# Substitutions in a nanobody designed against glutaredoxin

The target, glutaredoxin from Betaproteobacteria: MAESSRARPRFTVYSRAYCHLCDDMLEALEALRGEAGFDFEAVDVDADPVLESRFGEFVPVLMHGERELARGRLDSSLVRAYLRDFG

The starting nanobody, numbered sequentially along the chain: QVQLQESGGGSVQAGGSLRLSCVASGSTSDIYNMDWYRQAPGKQRELVAGILSDGTTKYGDFVKGRFTISRDNAKNTVYLQMDSLKPEDTAVYYCAARTLIGTRLSPRYWGHGTQVTVSS

The two are predicted to dock like this:
């Protein structure tokens, strides 16, 4: 893969089933993806004991690699500012 | 890909009962949860009930024991038994599901919805 331009960042949302704040963050990110240059995936912390131990009390947690961008509630301006500085 | 088809909606008098069904097809072996949501005109869609593949259930606060979710894994079908129906339960009811592969959750898949109307 040629890297003549920067690749889209891929975010991870650590979440769990039946978590209202998690659903809210995922919906907000899906809406923002339509206008901003990133991808994301959701991860179920309950599917892996290591993830549950690290993130379970704090879900949802938005990460880019090992960098935490947000937890709890998403402020879309925070993500837009990150993307502006990222790229 | 998962496809969802609801059935069982209709009109009923207050105090009555209805049983909704939702059949999943496609990539059903990876289904993690199957849920019922509802949306009344002018209102936000809200969780009614959900069930995980291990049988763990969750109910919206407004349900107050009136509804029971159940799942037949062999048929890839989820049911919602609705008893003691009230006019405020009038809404379109949607089946929803997510798949889980490893730790990764899919985006939510949605059915087309089925109308439930409860007259006083």
């Amino acid at each position: 893969m040629a890297e003549s331009s920067r690749a889209r960042p891929r975010f991870t949302v650590y979440s769990r089933a039946y978590c209202h704040l998690c659903d809210d963050m995922l919906e907000a990110l899906e809406a923002l993806r339509g206008e901003a240059g990133f991808d994301f995936e959701a991860v179920d912390v309950d599917a892996d004991p290591v993830l549950e131990s690290r993130f379970g009390e704090f879900v949802p947690v938005l990460m880019h690699g090992e960098r935490e961008l947000a937890r709890g509630r998403l402020d879309s301006s925070l993500v837009r500012a990150y993307l502006r500085d990222f790229g | 890909q998962v496809q969802l088809q609801e059935s069982g909606g209709g009109s009923v008098q207050a105090g009555g009962s209805l049983r909704l069904s939702c059949v999943a097809s496609g990539s059903t072996s990876d289904i993690y949860n199957m849920d019922w949501y509802r949306q009344a005109p002018g209102k936000q869609r809200e969780l009614v009930a959900g069930i995980l593949s291990d049988g763990t259930t969750k109910y919206g606060d407004f349900v107050k024991g009136r509804f029971t979710i159940s799942r037949d894994n062999a048929k890839n079908t989820v049911y919602l038994q609705m008893d003691s129906l009230k006019p405020e339960d009038t809404a379109v009811y949607y089946c929803a599901a997510r798949t889980l592969i490893g730790t990764r959750l899919s985006p939510r898949y949605w059915g087309h919805g089925t109308q439930v109307t409860v007259s006083s």

All structures here were predicted, and every outcome comes from a computed assessment of the interface rather than a measurement.

1. The first mutant carried R104Y in the nanobody's CDR3, and its predicted affinity was higher. The arginine had formed a salt bridge with target E41. Tyrosine gave that up but lay against both E41 and V43, suggesting that this target strand suited a largely nonpolar side chain. This became the best design so far.

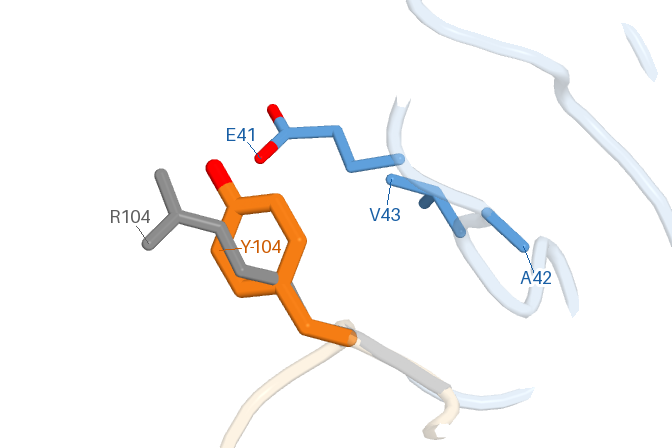
R104Y near target E41, A42 and V43, with the old side chain gray, the new one orange and target residues blue. Here and below, any dashes link polar atoms that lie close in one sampled model; the discussion ignores those that don't recur across predictions.

2. L100R, T103V and L105F, all in CDR3, came out ahead in the prediction. R100 formed a salt bridge with target D44, which leucine had only grazed. V103 added nonpolar contact with target V43, and the larger F105 reached R16 and A17. Both kept their backbone hydrogen bonds, to target D44 and A42 respectively, although binder Y32 lost its hold on A17 and D44. All three substitutions were carried forward, with their individual contributions unresolved.

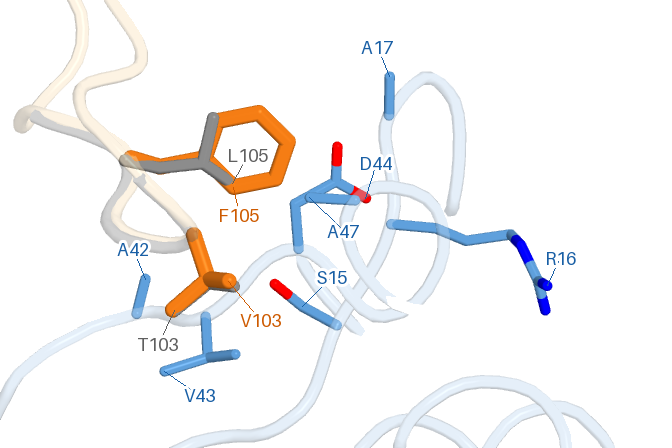
T103V and L105F near target R16, A17 and A42 to D44.

3. With L52F in CDR2 and G102N and Y104E in CDR3, predicted affinity was much lower, and no reliable binding pose emerged. Binder L52 had rested against target Y18, and G102 had brushed A47. Glutamate at 104 might have been repelled by target E41, but any of the three could have been responsible.

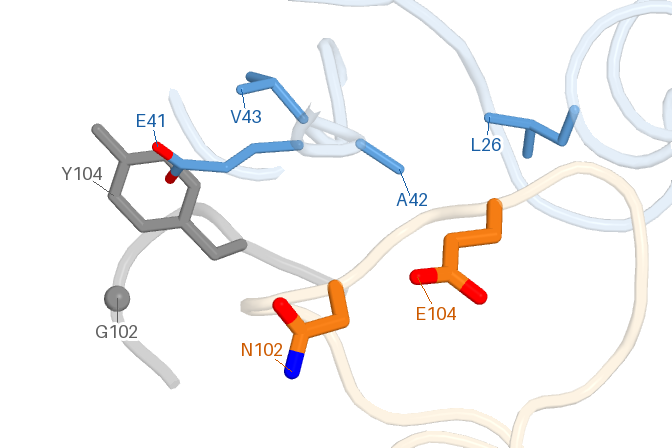
Y104E and G102N overlaid on the earlier pose, near target E41 to V43.

4. The CDR3 pair R98F and V103K fell behind in the prediction. Position 98 lost its faint contact with target D23 and L26. K103 kept the backbone bond to D44 and contact with V43, but left target A47 and L51, while binder F105 slipped off A17. A charged lysine plausibly suited this nonpolar patch less than valine.

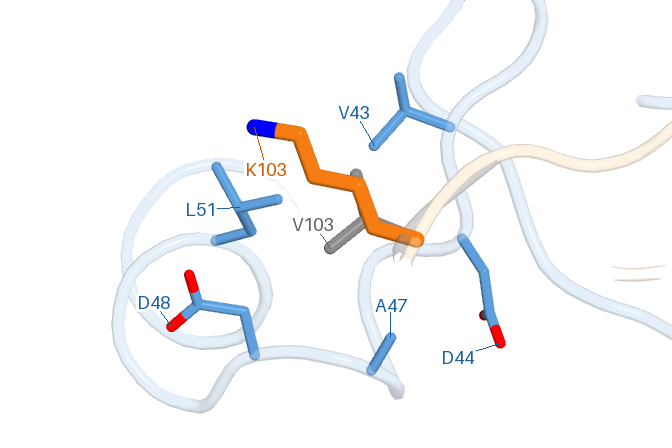
V103K near target V43, D44, A47 and L51.

5. Combining Y32H in CDR1 with L52F and Y104R lowered predicted affinity sharply, and the model could not settle on a complex. Binder Y32 had become peripheral, so the changes beside target Y18 and E41 were likelier causes. Arginine at 104 had, however, allowed a pose in the starting design.

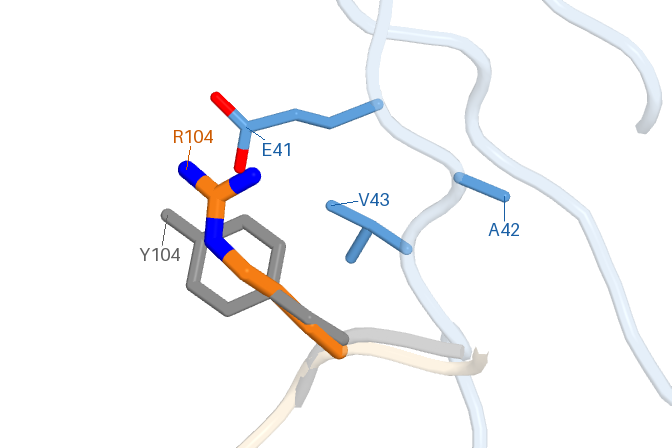
Y104R overlaid on the earlier pose, near target E41 to V43.

6. I51E, alone in CDR2, came out far behind in the prediction, with no dependable pose. Isoleucine had hydrogen-bonded to target Y18 through its backbone, which glutamate could also do, so the contacts did not explain the result.

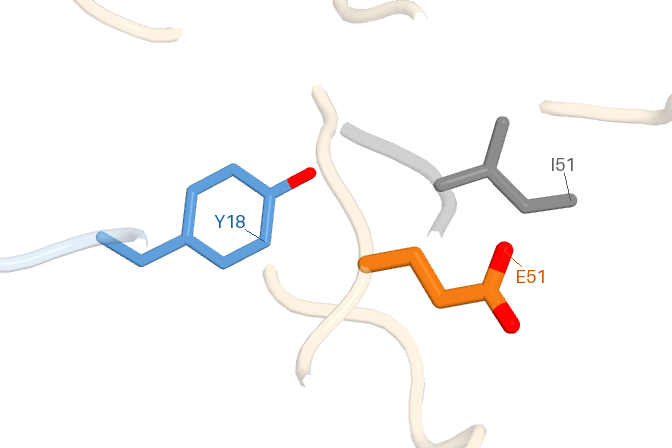
I51E overlaid on the earlier pose, near target Y18.

7. For L52T, Y104R and F105I, predicted affinity was far lower and the binding mode uncertain. Threonine offered target Y18 less nonpolar surface than leucine, arginine restored a charge beside E41, and isoleucine lacked the ring that had spanned target R16, A17, A42 and D44. These effects could not be separated.

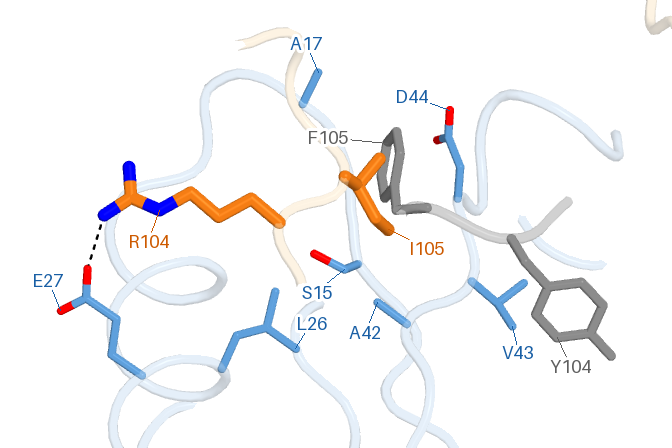
F105I and Y104R near target A17 and A42 to D44.

8. The single substitution I51Y gave lower predicted affinity. Its backbone bond to target Y18 survived, and binder R98 gained a salt bridge with D23. However, binder R100 lost contact with target A47, as did V103 with L51. The bulky ring may have shifted the fit indirectly, loosening CDR3 from that target helix.

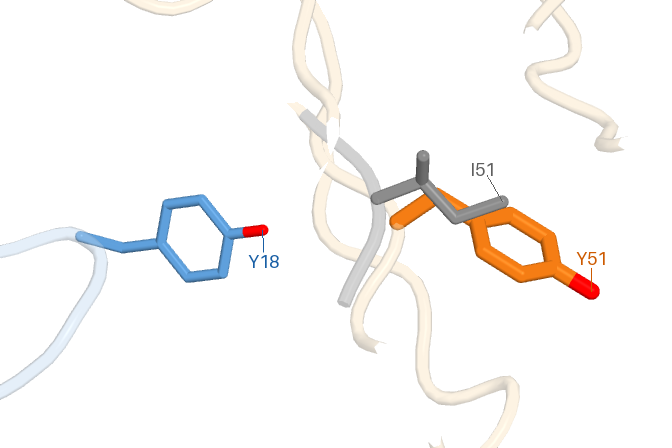
I51Y near target Y18.

9. Y32G with Y104R landed far behind in the prediction and could not be placed reliably. Binder Y32 had only skimmed target A17 and D44, but glycine might have made CDR1 too flexible. The loss of Y104 from target E41 and V43 could also have contributed.

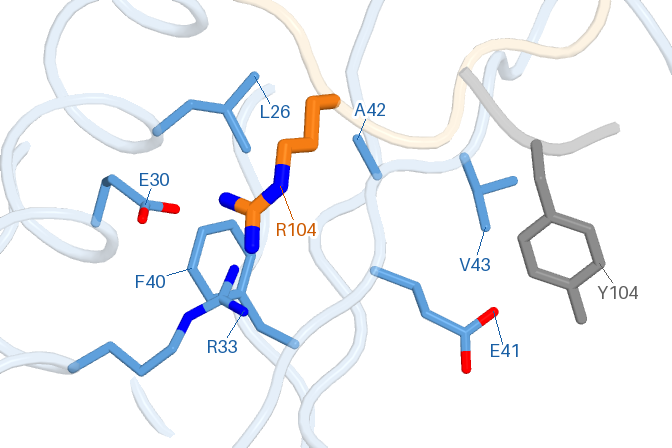
Y104R overlaid on the earlier pose, near target F40 to V43.

10. Three CDR3 substitutions, R98K, G102W and F105N, left predicted affinity much lower, without a trustworthy pose. Lysine preserved the charge at a marginal contact. The others were more drastic: tryptophan added bulk near target A47, and small, polar asparagine replaced the ring that had covered A17 and A42.

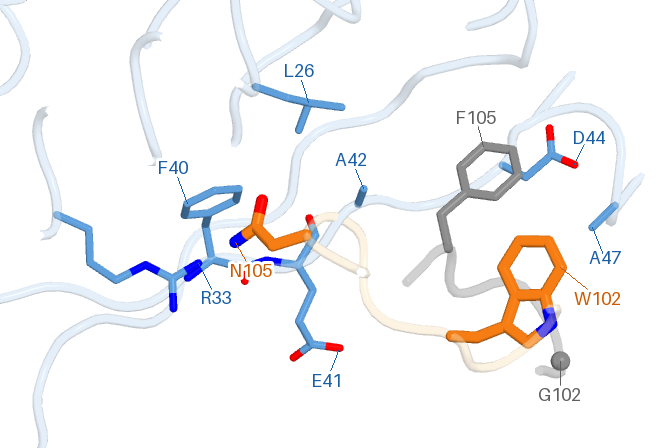
F105N and G102W overlaid on the earlier pose, near target A42, D44 and A47.

11. The prediction put L52F, Y104R and R108K far behind, with the complex unresolved. In CDR3, lysine could in principle have kept the salt bridge from R108 to target D23. The other two substitutions had also appeared in mutant 5, casting more suspicion on that pair.

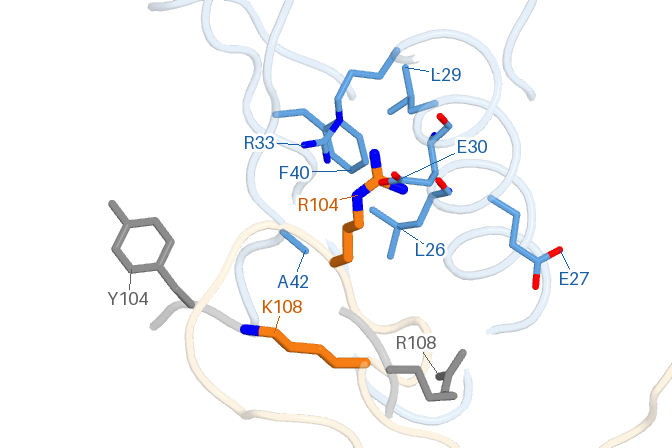
Y104R and R108K overlaid on the earlier pose, near target L26, E27 and A42.

12. Predicted affinity dropped steeply with N33W in CDR1 and F105R, and no convincing pose remained. Binder N33 had sat at the fringe of target Y18, where tryptophan might have been too large. Arginine at 105 replaced a well-packed ring with a positive charge, possibly close to target R16.

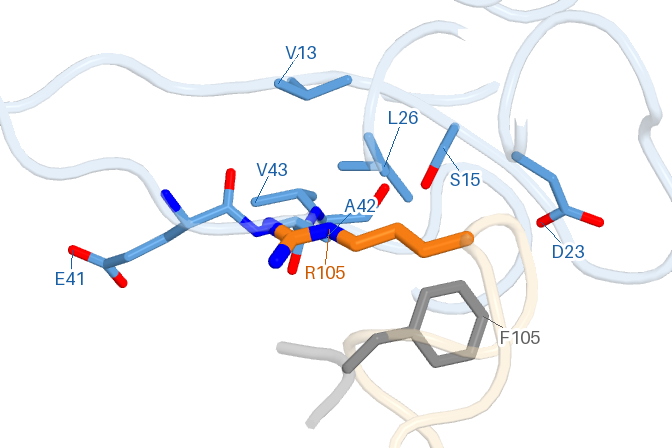
F105R overlaid on the earlier pose, near target S15, D23 and A42.

13. D35Y in CDR1 and L52A together came out far behind in the prediction, lacking a clear binding mode. Both original residues had touched target Y18, with D35 also hydrogen-bonding to it. Enlarging one and shrinking the other probably disrupted the pocket around that ring.

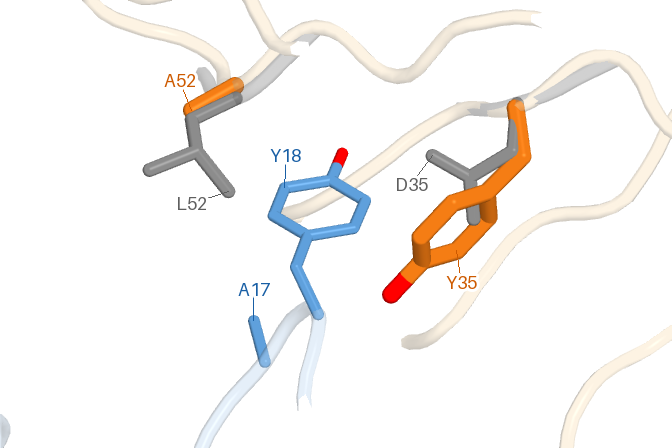
D35Y and L52A overlaid on the earlier pose, near target A17 and Y18.

14. A mutant with Y32F, L52Y and R108P had much lower predicted affinity and no reliable placement. The first substitution only removed a peripheral hydroxyl. Tyrosine at 52 might have crowded target Y18, while proline removed the side chain that had paired with D23 and could have distorted CDR3.

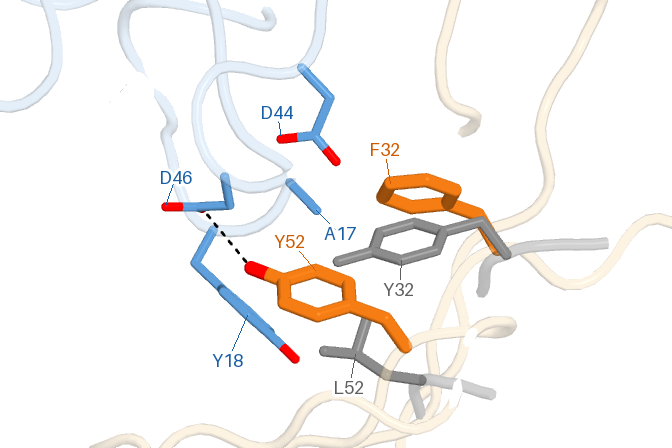
L52Y and Y32F near target A17, Y18 and D44.

15. The CDR2 pair L52Y and K58D also trailed by a wide margin in the prediction, and its pose was uncertain. Both original side chains had lain against target Y18. Short, acidic aspartate lacked the long carbon chain of lysine, so this pair may have both crowded and uncovered the ring.

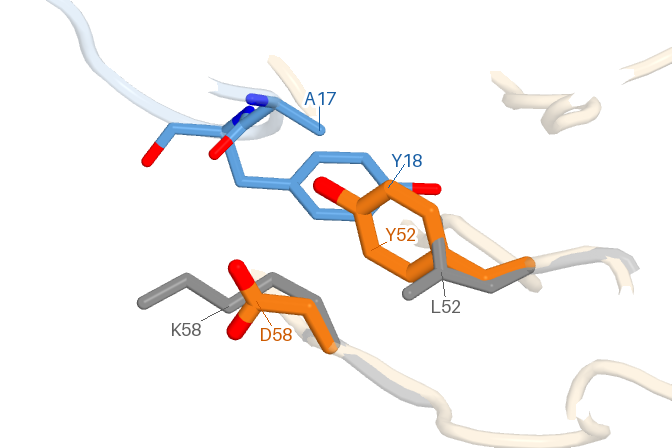
L52Y and K58D overlaid on the earlier pose, near target A17 and Y18.

16. With V103T, F105E and R108Y, predicted affinity was far lower. Both CDR3 backbone bonds persisted, but T103 lost target V43 and L51. E105 packed only against A42 and brought its negative charge near target D44, while Y108 gave up the D23 salt bridge. Backbone pairing evidently could not offset these side-chain changes.

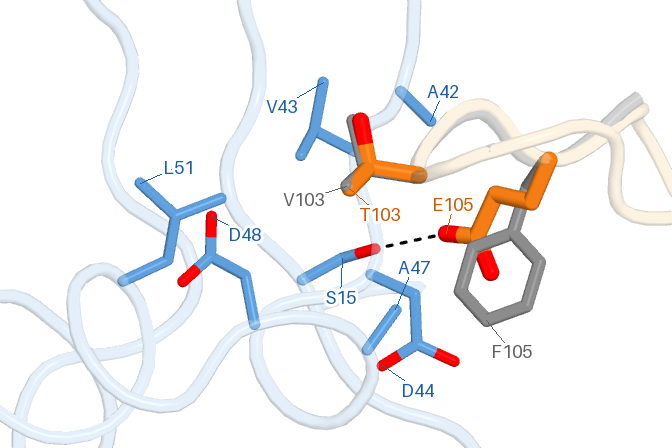
V103T and F105E near target A42 to D44, A47 and L51.

17. Y104I left predicted affinity about the same. Isoleucine kept contact with target E41 but not V43, suggesting that neither the ring nor the V43 contact was essential. An uncharged, hydrophobic side chain seemed sufficient. The best design so far remained mutant 2.

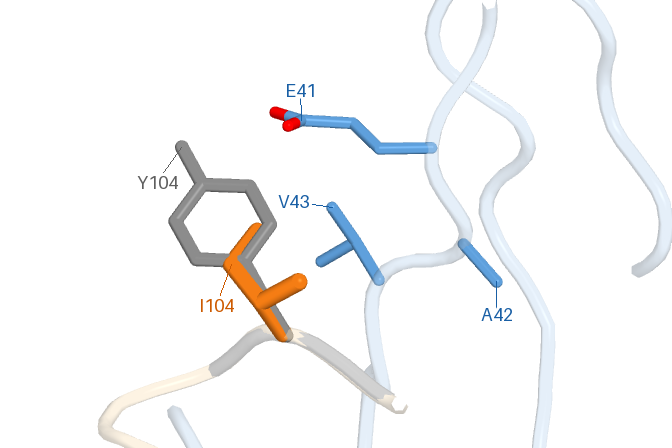
Y104I near target E41 to V43.

18. I51E together with R108Y came out ahead in the prediction, and both were kept. E51 retained the backbone bond to target Y18, while Y108 traded the D23 salt bridge for a glancing contact. The contacts did not explain the gain. Since I51E alone had fared poorly in mutant 6, R108Y made the difference in this background, though it was never tested by itself.

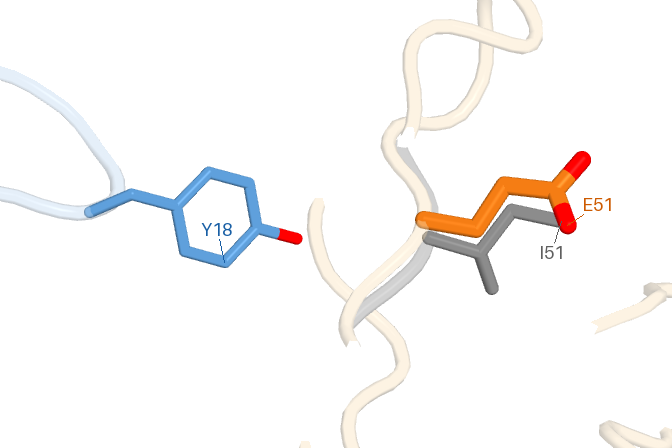
I51E near target Y18.

Mutant 18 was the best design overall, with a confidently modelled interface and much higher predicted affinity than the start. It carried I51E, L100R, T103V, R104Y, L105F and R108Y.

Its sequence: QVQLQESGGGSVQAGGSLRLSCVASGSTSDIYNMDWYRQAPGKQRELVAGELSDGTTKYGDFVKGRFTISRDNAKNTVYLQMDSLKPEDTAVYYCAARTRIGVYFSPYYWGHGTQVTVSS

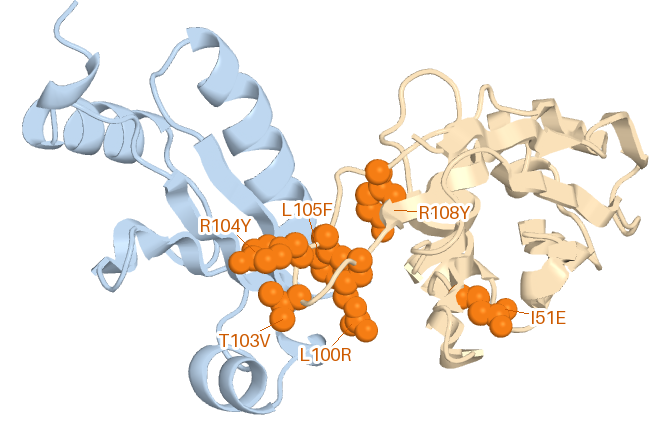
The final complex, with the target pale blue, the nanobody pale orange and side chains that differ from the start as orange spheres.

The predictions favored a binder that gripped two neighboring parts of glutaredoxin. At target A42 to D44, binder positions 103 and 105 supplied backbone hydrogen bonds. The preferred side chains were a small hydrophobic valine at 103 against target V43, A47 and L51, tyrosine or isoleucine at 104 over E41, and an aromatic ring at 105 reaching R16 and A17. Binder R100 complemented acidic target D44, and framework R45 paired with target E27 in the final model. The salt bridges to E41 and D23 were dispensable.

At target Y18, the predictions favored keeping binder D35 as a hydrogen-bond partner, with L47, L52 and K58 packed around the ring. The backbone of position 51 also bonded there, but glutamate at that position was favored only alongside Y108. Tyrosine at 51 was disfavored, as were mutants that replaced L52 or put polar or charged residues at 103 to 105. Those last two cautions rested on combined substitutions and were less certain for any single position.